# Recognition of a Thermoproteaceae redox protein by a nanobody

The target is a predicted redox protein, a regulator of disulfide bond formation, from Thermoproteaceae.

Target sequence: MEVYKTIKISGAHCLSPIELKRAIDEVPVGGILEVLTNDACARDDIPAWCRFTKNQLLSFEEVGDGWMRFLIRRTR

Starting nanobody, numbered sequentially along the chain: EVQLVESGGGVVQPGGSLRLSCAASGFTVSSAEMYWYRQAAGIERELIASIVSLGGTTYVDSVKGRFTISRDNSENTMYLQMNSLRAEDTGLYYCAKLKEPDIFLTTATDDTLYWGQGTLVTVSS

Folding the sequences together gives this model.
Amino acid sequence: MEVYKTIKISGAHCLSPIELKRAIDEVPVGGILEVLTNDACARDDIPAWCRFTKNQLLSFEEVGDGWMRFLIRRTR
Amino acid sequence: EVQLVESGGGVVQPGGSLRLSCAASGFTVSSAEMYWYRQAAGIERELIASIVSLGGTTYVDSVKGRFTISRDNSENTMYLQMNSLRAEDTGLYYCAKLKEPDIFLTTATDDTLYWGQGTLVTVSS
């Protein structure tokens, strides 16, 4: 899978949907957004945002030291 | 057994406000992914807002800035505060709870949700 765009979110606050929307809007339909984050809320927030916006969560990994990696396909 | 009971619907003039309640039983609202949907006559239900376990909220553009989800854990109730109501907001409003979260579940559908019975909101001059 080829990643079109990567964003990295560090910090101890729950994710803002605005930041995810801005990032996904730069990705062409069918393209992949990679999100790297240590925000503990993201484990629930990113999958829920994908369900809400109907974007496809392709991959989730815990990559150490509280960091997580999400791959999201823009479907529309 | 999971139950969701909506209340607070009614008739209101354009520009007015209503607060809908979704009283929950069989689970704790603070540990759930929950939604508000609305359905205008002749149209399929529309997802308009969500709240996740840790409190993150998401709204569709048509209600953003006018509608606010909140919850009261002591009453085990989710709310939808609706301000600056418009005629196009008329419809049957449902709360819903995701049955079993699956990290890769892309679409919440009737089969993946518990539903309330709905409460009617009419915005009419």

All structures and outcomes here come from computational prediction and assessment of the interface, not from measurement.

## CDR2 and the helical face

The pair p.Leu54Ser + p.Gly56Met is predicted to be highly favorable for binding. The starting nanobody cannot be placed reliably on the target, whereas this variant can. Its Ser54 rests against target Cys41 and hydrogen-bonds to Asp45, while its Met56 meets target Pro17, Asp45 and Trp49. A small hydroxyl plausibly suits the carboxylate, and a flexible nonpolar chain the two rings, although their contributions cannot be separated. This variant becomes the reference, the best design so far, on which new variants are built and judged.

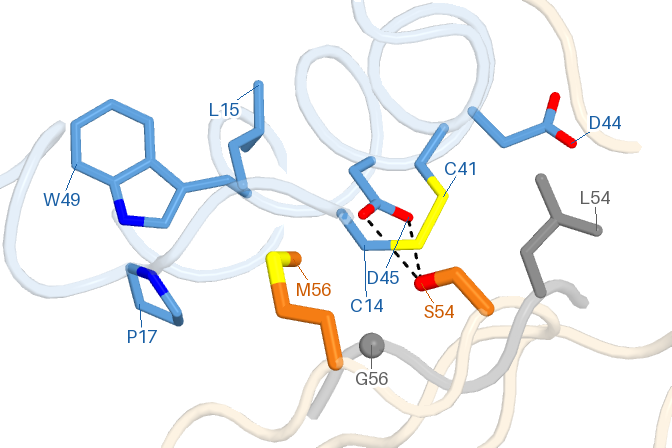
The p.Leu54Ser + p.Gly56Met sites near target Pro17, Cys41, Asp45 and Trp49, with old side chains gray, new ones orange and target residues blue. Only one of the repeated predictions is pictured each time, with dashes for its possible hydrogen bonds; the description keeps to bonds found in a majority of the models.

With p.Ser50Phe in place, predicted binding falls sharply. Binder Ser50 lies against target Phe52; phenylalanine keeps that contact and adds target Ala48. The ring may be too bulky where the proteins already approach closely.

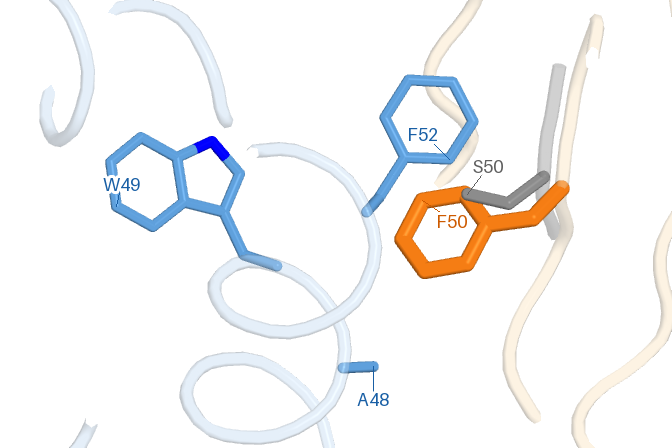
The p.Ser50Phe site with target Ala48, Trp49 and Phe52.

In CDR3, p.Leu105Gln leaves the binder's predicted potency about the same. Glutamine gives up leucine's packing against target Arg51 but retains the backbone hydrogen bond to it, suggesting that the leucine side chain adds little. The reference stands.

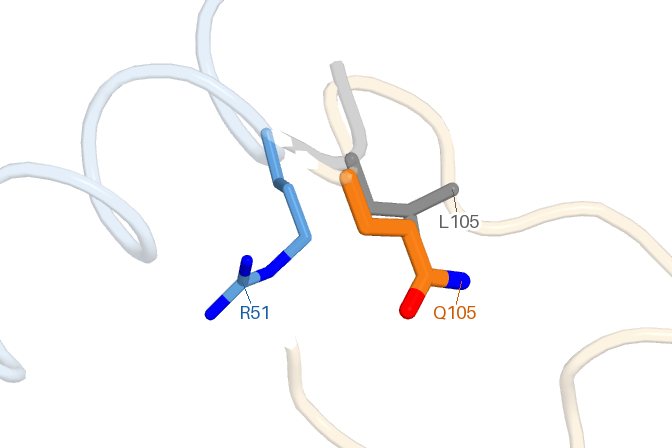
The p.Leu105Gln site beside target Arg51.

With p.Met56Phe + p.Thr58Leu, the binder likely ranks alongside the reference. Phe56 adds target Ser16 to methionine's partners, and Leu58 reaches target Pro17 and Trp49 as well as Phe52, which threonine already meets. Binder Val52 gains target Asp44, while binder Ser54 loses target Cys41. The wider nonpolar coverage brings no net benefit, and the pair is not retained.

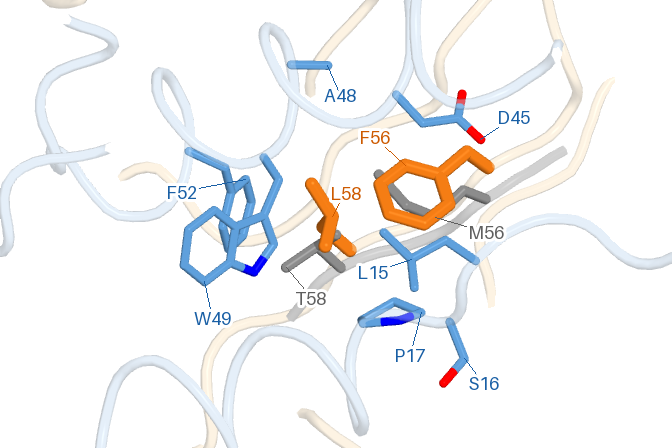
The p.Met56Phe + p.Thr58Leu sites with target Ser16, Pro17, Trp49 and Phe52.

Set against the reference, p.Ser53Asn matches it in the predictions. Serine only grazes target Asp44, whereas asparagine forms a hydrogen bond with it. That bond may merely repay the cost of removing water from the polar groups. Ser53 stays.

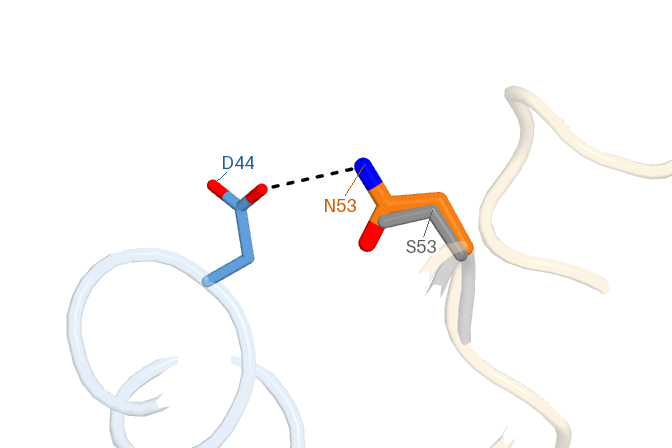
The p.Ser53Asn site beside target Asp44.

## CDR3 around target Arg51

The substitution p.Ala108Leu is computed to be favorable. Alanine has no stable contact with the target, but leucine reaches its Arg51. Arginine offers a stretch of methylene groups as well as a charge, which may suit the longer nonpolar side chain. Binder Leu105 stops packing against that arginine, and the variant becomes the reference.

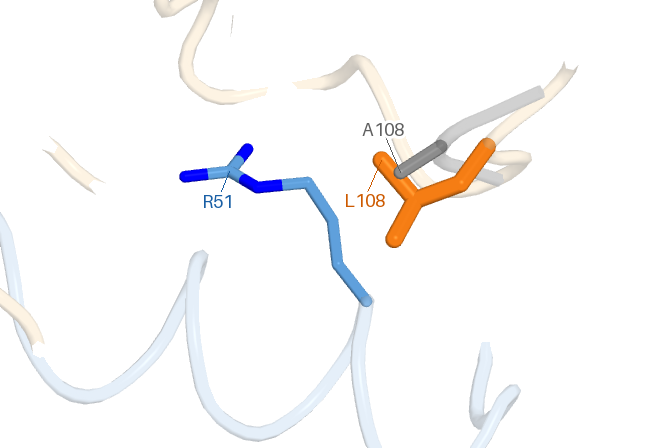
The p.Ala108Leu site beside target Arg51.

With p.Leu105Pro in place, predicted binding rises. The backbone hydrogen bond to target Arg51 persists, and the gains appear nearby: binder Ile103 meets target Arg43, and binder Thr106 meets target Pro47 and Cys50. Proline restricts the backbone, as leucine and glutamine do not, and may hold the loop in a better-fitting shape. Pro105 joins the reference.

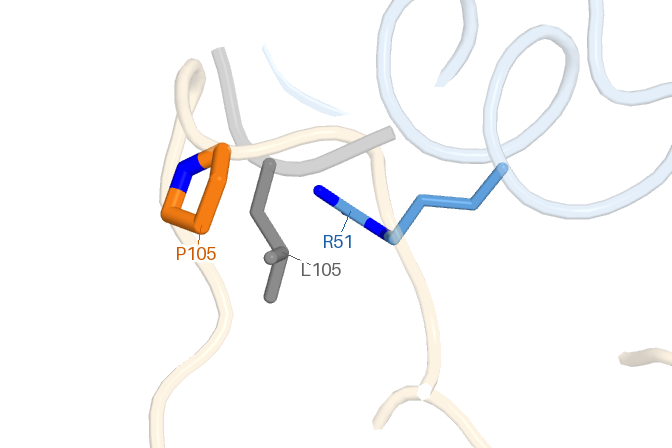
The p.Leu105Pro site beside target Arg51.

## Around the target's acidic pair, Asp44 and Asp45

Together, p.Tyr35Asp + p.Val52Lys render the binder far less potent in the predictions. In the reference, Tyr35 brushes target Arg51, and Val52 sits against target Asp44 and Ala48. The variant has no reliable binding geometry, although each new charge looks complementary to its surroundings. Burying charged groups may cost more than pairing them returns, but neither substitution is tested alone.

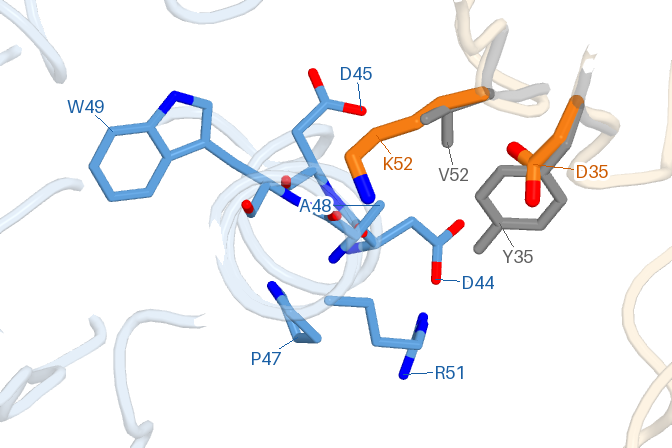
The p.Tyr35Asp + p.Val52Lys variant laid onto the reference pose, with target Asp44, Asp45, Ala48 and Arg51.

With p.Ser53His + p.Ser54Tyr, the binder likely ranks below the reference. His53 turns a marginal contact with target Asp44 into a hydrogen bond. Tyr54 spreads over target Cys14, Cys41 and Asp44 but lacks serine's bond to Asp45. Binder Met56 gains target Trp49, while binder Phe104 and Thr106 lose target Phe60 and Pro47, respectively. Added bulk in CDR2 may shift the seating of CDR3.

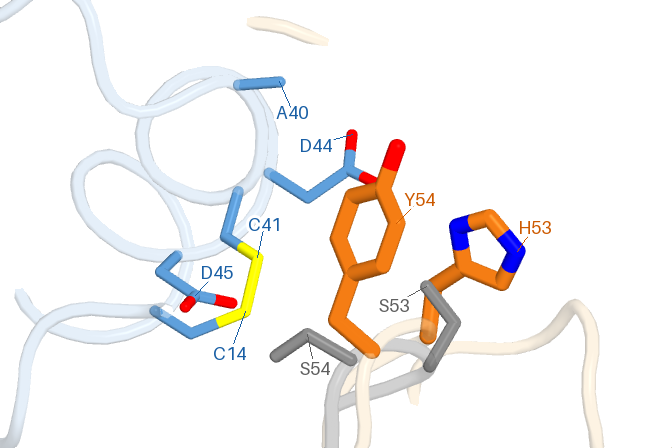
The p.Ser53His + p.Ser54Tyr sites with target Cys14, Cys41, Asp44 and Asp45.

In computed standing, p.Ser53Gly matches the reference. Glycine loses serine's faint contact with target Asp44 at no evident cost. As with asparagine, the result suggests that little depends on this side chain, and the reference is unchanged.

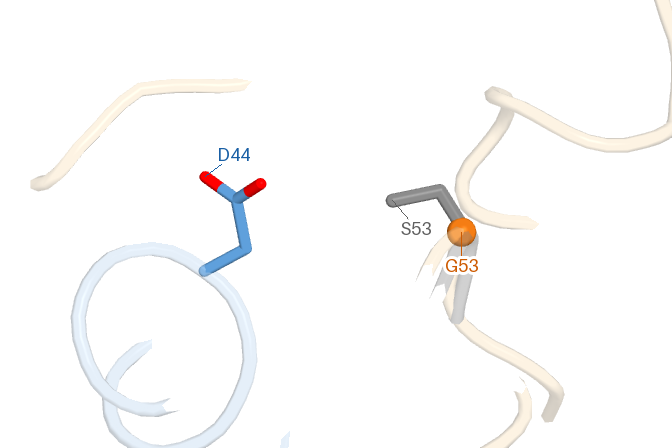
The p.Ser53Gly site beside target Asp44.

## The target strand and the interface margins

The predicted effect of p.Phe104Val is unfavorable. Binder Phe104 lies along target Leu57, Leu58, Ser59 and Phe60, whereas valine scarcely reaches Leu57. Binder Ile103 also loses target Arg43 and Pro47, and binder Pro105 its bond to target Arg51. The large ring appears both to cover the strand and to support its own loop.

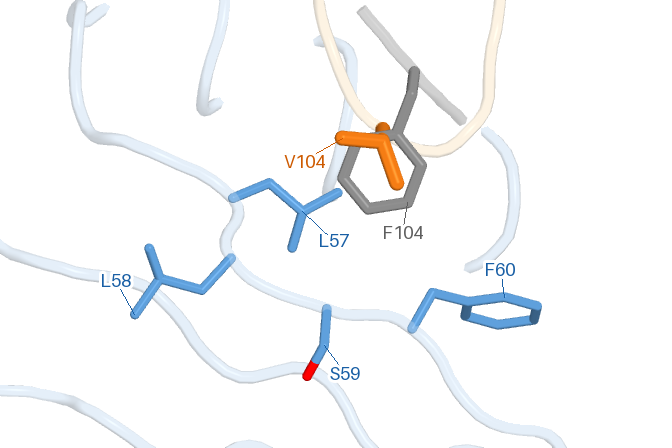
The p.Phe104Val site with target Leu57, Leu58, Ser59 and Phe60.

With p.Thr57Trp in place, modelled binding falls. Threonine and tryptophan alike only skim target Pro17, so local contacts do not explain the decline. Elsewhere, binder Phe104 loses target Phe60, possibly reflecting an indirect shift.

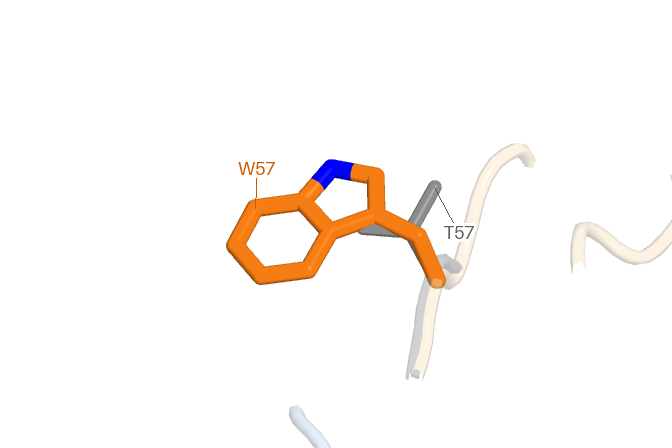
The p.Thr57Trp site, with no target residue near enough to be drawn.

The pair p.Pro105Trp + p.Thr106Leu is expected to render the binder neither more nor less potent. Trp105 makes no lasting contact, losing proline's backbone bond to target Arg51. Leu106 forms such a bond in place of threonine's packing against target Pro47, Cys50, Arg51 and Leu57. Binder Pro101 replaces Asp102 as another backbone partner of that arginine, and binder Ile103 loses target Arg43 and Pro47. Meanwhile, binder Tyr35 gains target Phe52, and binder Ser53 bonds to target Asp44. The gains and losses seem to cancel, and the reference stands.

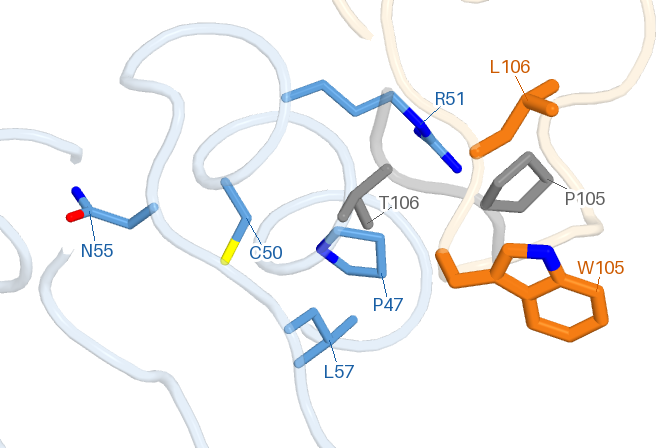
The p.Pro105Trp + p.Thr106Leu sites with target Pro47, Cys50, Arg51 and Leu57.

## Polar and nonpolar contacts across the loops

Compared with the reference, p.Tyr35Asp + p.Met56Asp is predicted to underperform by a wide margin. Binder Tyr35 ordinarily grazes target Arg51, and binder Met56 covers target Pro17 and Asp45; the variant finds no dependable placement. Asp56 could repel target Asp45 while removing nonpolar cover. However, Asp35 also occurs in the earlier variant that loses its placement, so either substitution could be responsible.

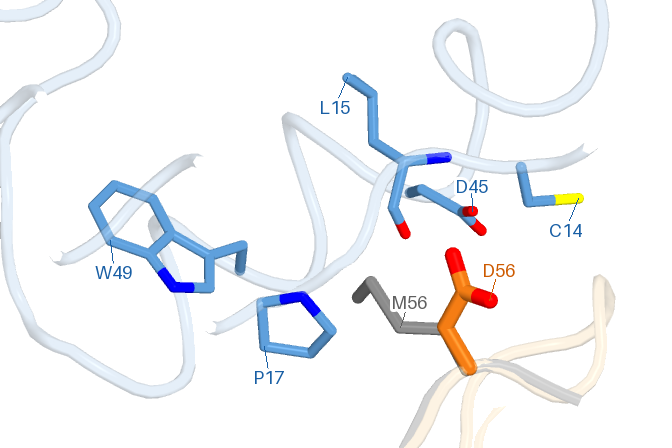
The p.Met56Asp site laid onto the reference pose, with target Pro17, Asp45 and Trp49.

For this target, p.Ser54Asn is computed to be unfavorable. Asparagine preserves the hydrogen bond to target Asp45 but loses the contact with Cys41. Binder Val52 and Phe104 also part from target Ala48 and Phe60, respectively. Hydrogen bonding alone thus seems insufficient, and serine's small size probably matters too.

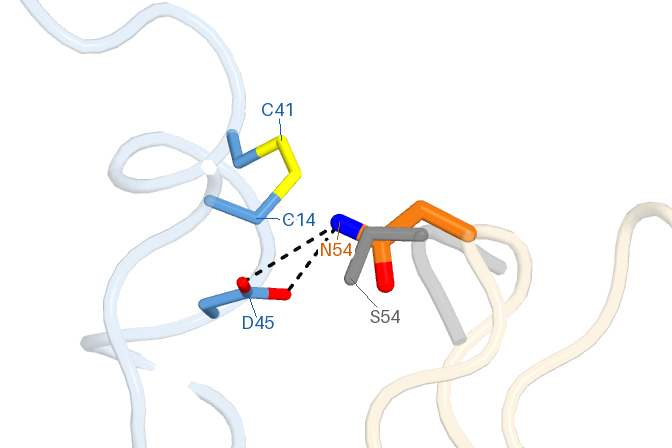
The p.Ser54Asn site with target Cys14, Cys41 and Asp45.

With p.Glu33Asn + p.Thr106Asn in place, expected binding drops steeply. In the reference, Glu33 contacts target Ala48 and forms a salt bridge with Arg51, while Thr106 nestles among target Pro47, Cys50, Arg51 and Leu57. The variant cannot be positioned with confidence. Loss of the charge pair, a more polar group at binder position 106, or both could account for this.

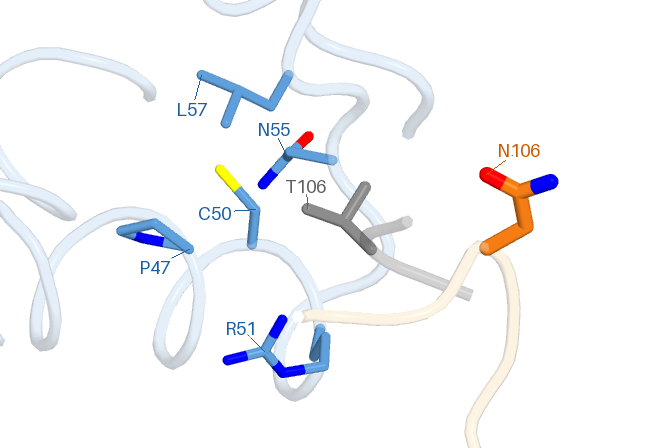
The p.Thr106Asn site laid onto the reference pose, with target Pro47, Cys50, Arg51 and Leu57.

The combination p.Asp102Pro + p.Phe104Leu renders the binder less potent in the model. Pro102 keeps aspartate's backbone bond to target Arg51. Leu104 holds target Leu57 and Leu58 but, unlike phenylalanine, misses Ser59 and Phe60. Binder Ile103 loses target Pro47, and binder Pro105 its bond to target Arg51. The resemblance to p.Phe104Val points to reduced strand coverage, though Pro102 may contribute.

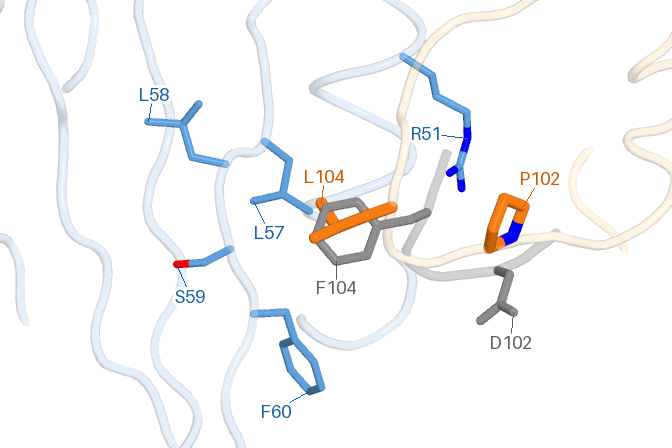
The p.Asp102Pro + p.Phe104Leu sites with target Arg51 and Leu57 through Phe60.

With p.Thr58Trp + p.Tyr59Glu, the binder likely ranks below the reference. Trp58 adds target Pro17, Ala48 and Trp49 to threonine's contact with Phe52, while binder residue 59 remains only marginally in touch with that phenylalanine. Binder Val52, Ser54 and Phe104 lose target Asp44, Cys41 and Phe60, respectively. The indole may gain its contacts by displacing others, although an effect of the new charge cannot be excluded.

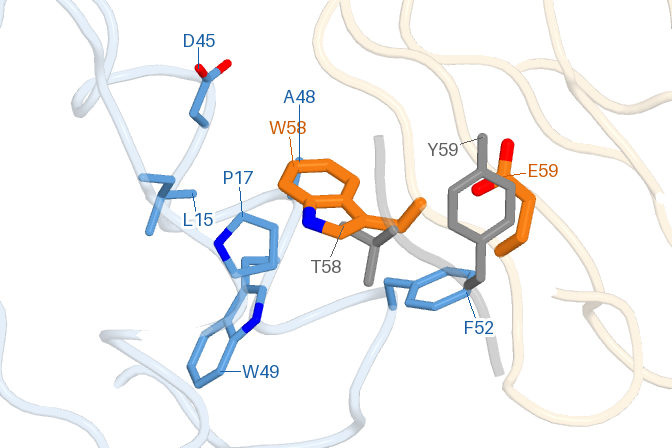
The p.Thr58Trp + p.Tyr59Glu sites with target Pro17, Ala48, Trp49 and Phe52.

## The whole interface

The best design overall carries p.Leu54Ser + p.Gly56Met + p.Leu105Pro + p.Ala108Leu. It has a confidently modelled interface and ranks far above the start in the predictions.

Final sequence: EVQLVESGGGVVQPGGSLRLSCAASGFTVSSAEMYWYRQAAGIERELIASIVSSGMTTYVDSVKGRFTISRDNSENTMYLQMNSLRAEDTGLYYCAKLKEPDIFPTTLTDDTLYWGQGTLVTVSS

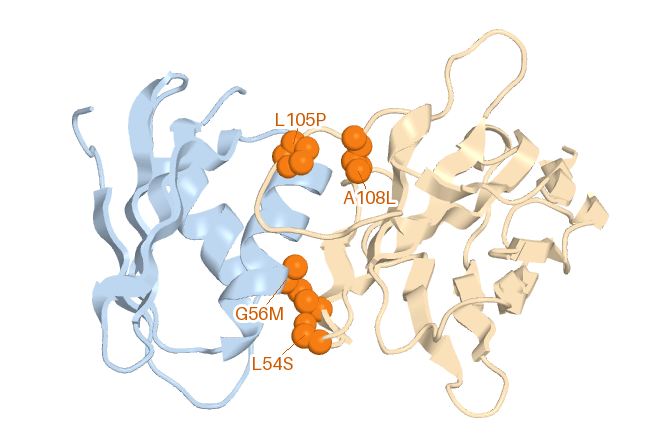
The final complex, with the target pale blue, the binder pale orange and side chains that differ from the start as orange spheres.

The predictions favor a binder that surrounds target Arg51, with an acidic partner at Glu33, nonpolar contacts from Leu98 and Leu108, and backbone hydrogen bonds from Asp102 and Pro105. In CDR3, they favor proline over leucine at 105 and a broad aromatic side chain at 104 to span the target strand as far as Phe60. Binder Ile103 and Thr106 bridge helix and strand, though another arrangement of this loop fares about as well.

In CDR2, the favored pattern is a small hydrogen-bond donor at 54 for target Asp45, a sizeable nonpolar residue at 56 for target Pro17, and compact residues at 50 and 52. Binder Leu47, Ser50, Thr58 and Val60 gather around target Phe52, while binder position 53 tolerates serine, asparagine or glycine.

The predictions disfavor added bulk at binder positions 50, 54 and 57 and smaller side chains at 104. On the evidence of paired substitutions only, they also caution against new charges at 35, 52, 56 and 59, tryptophan at 58, and asparagine at 33 and 106. Extra local contact offers no predicted advantage when it loosens the fit elsewhere.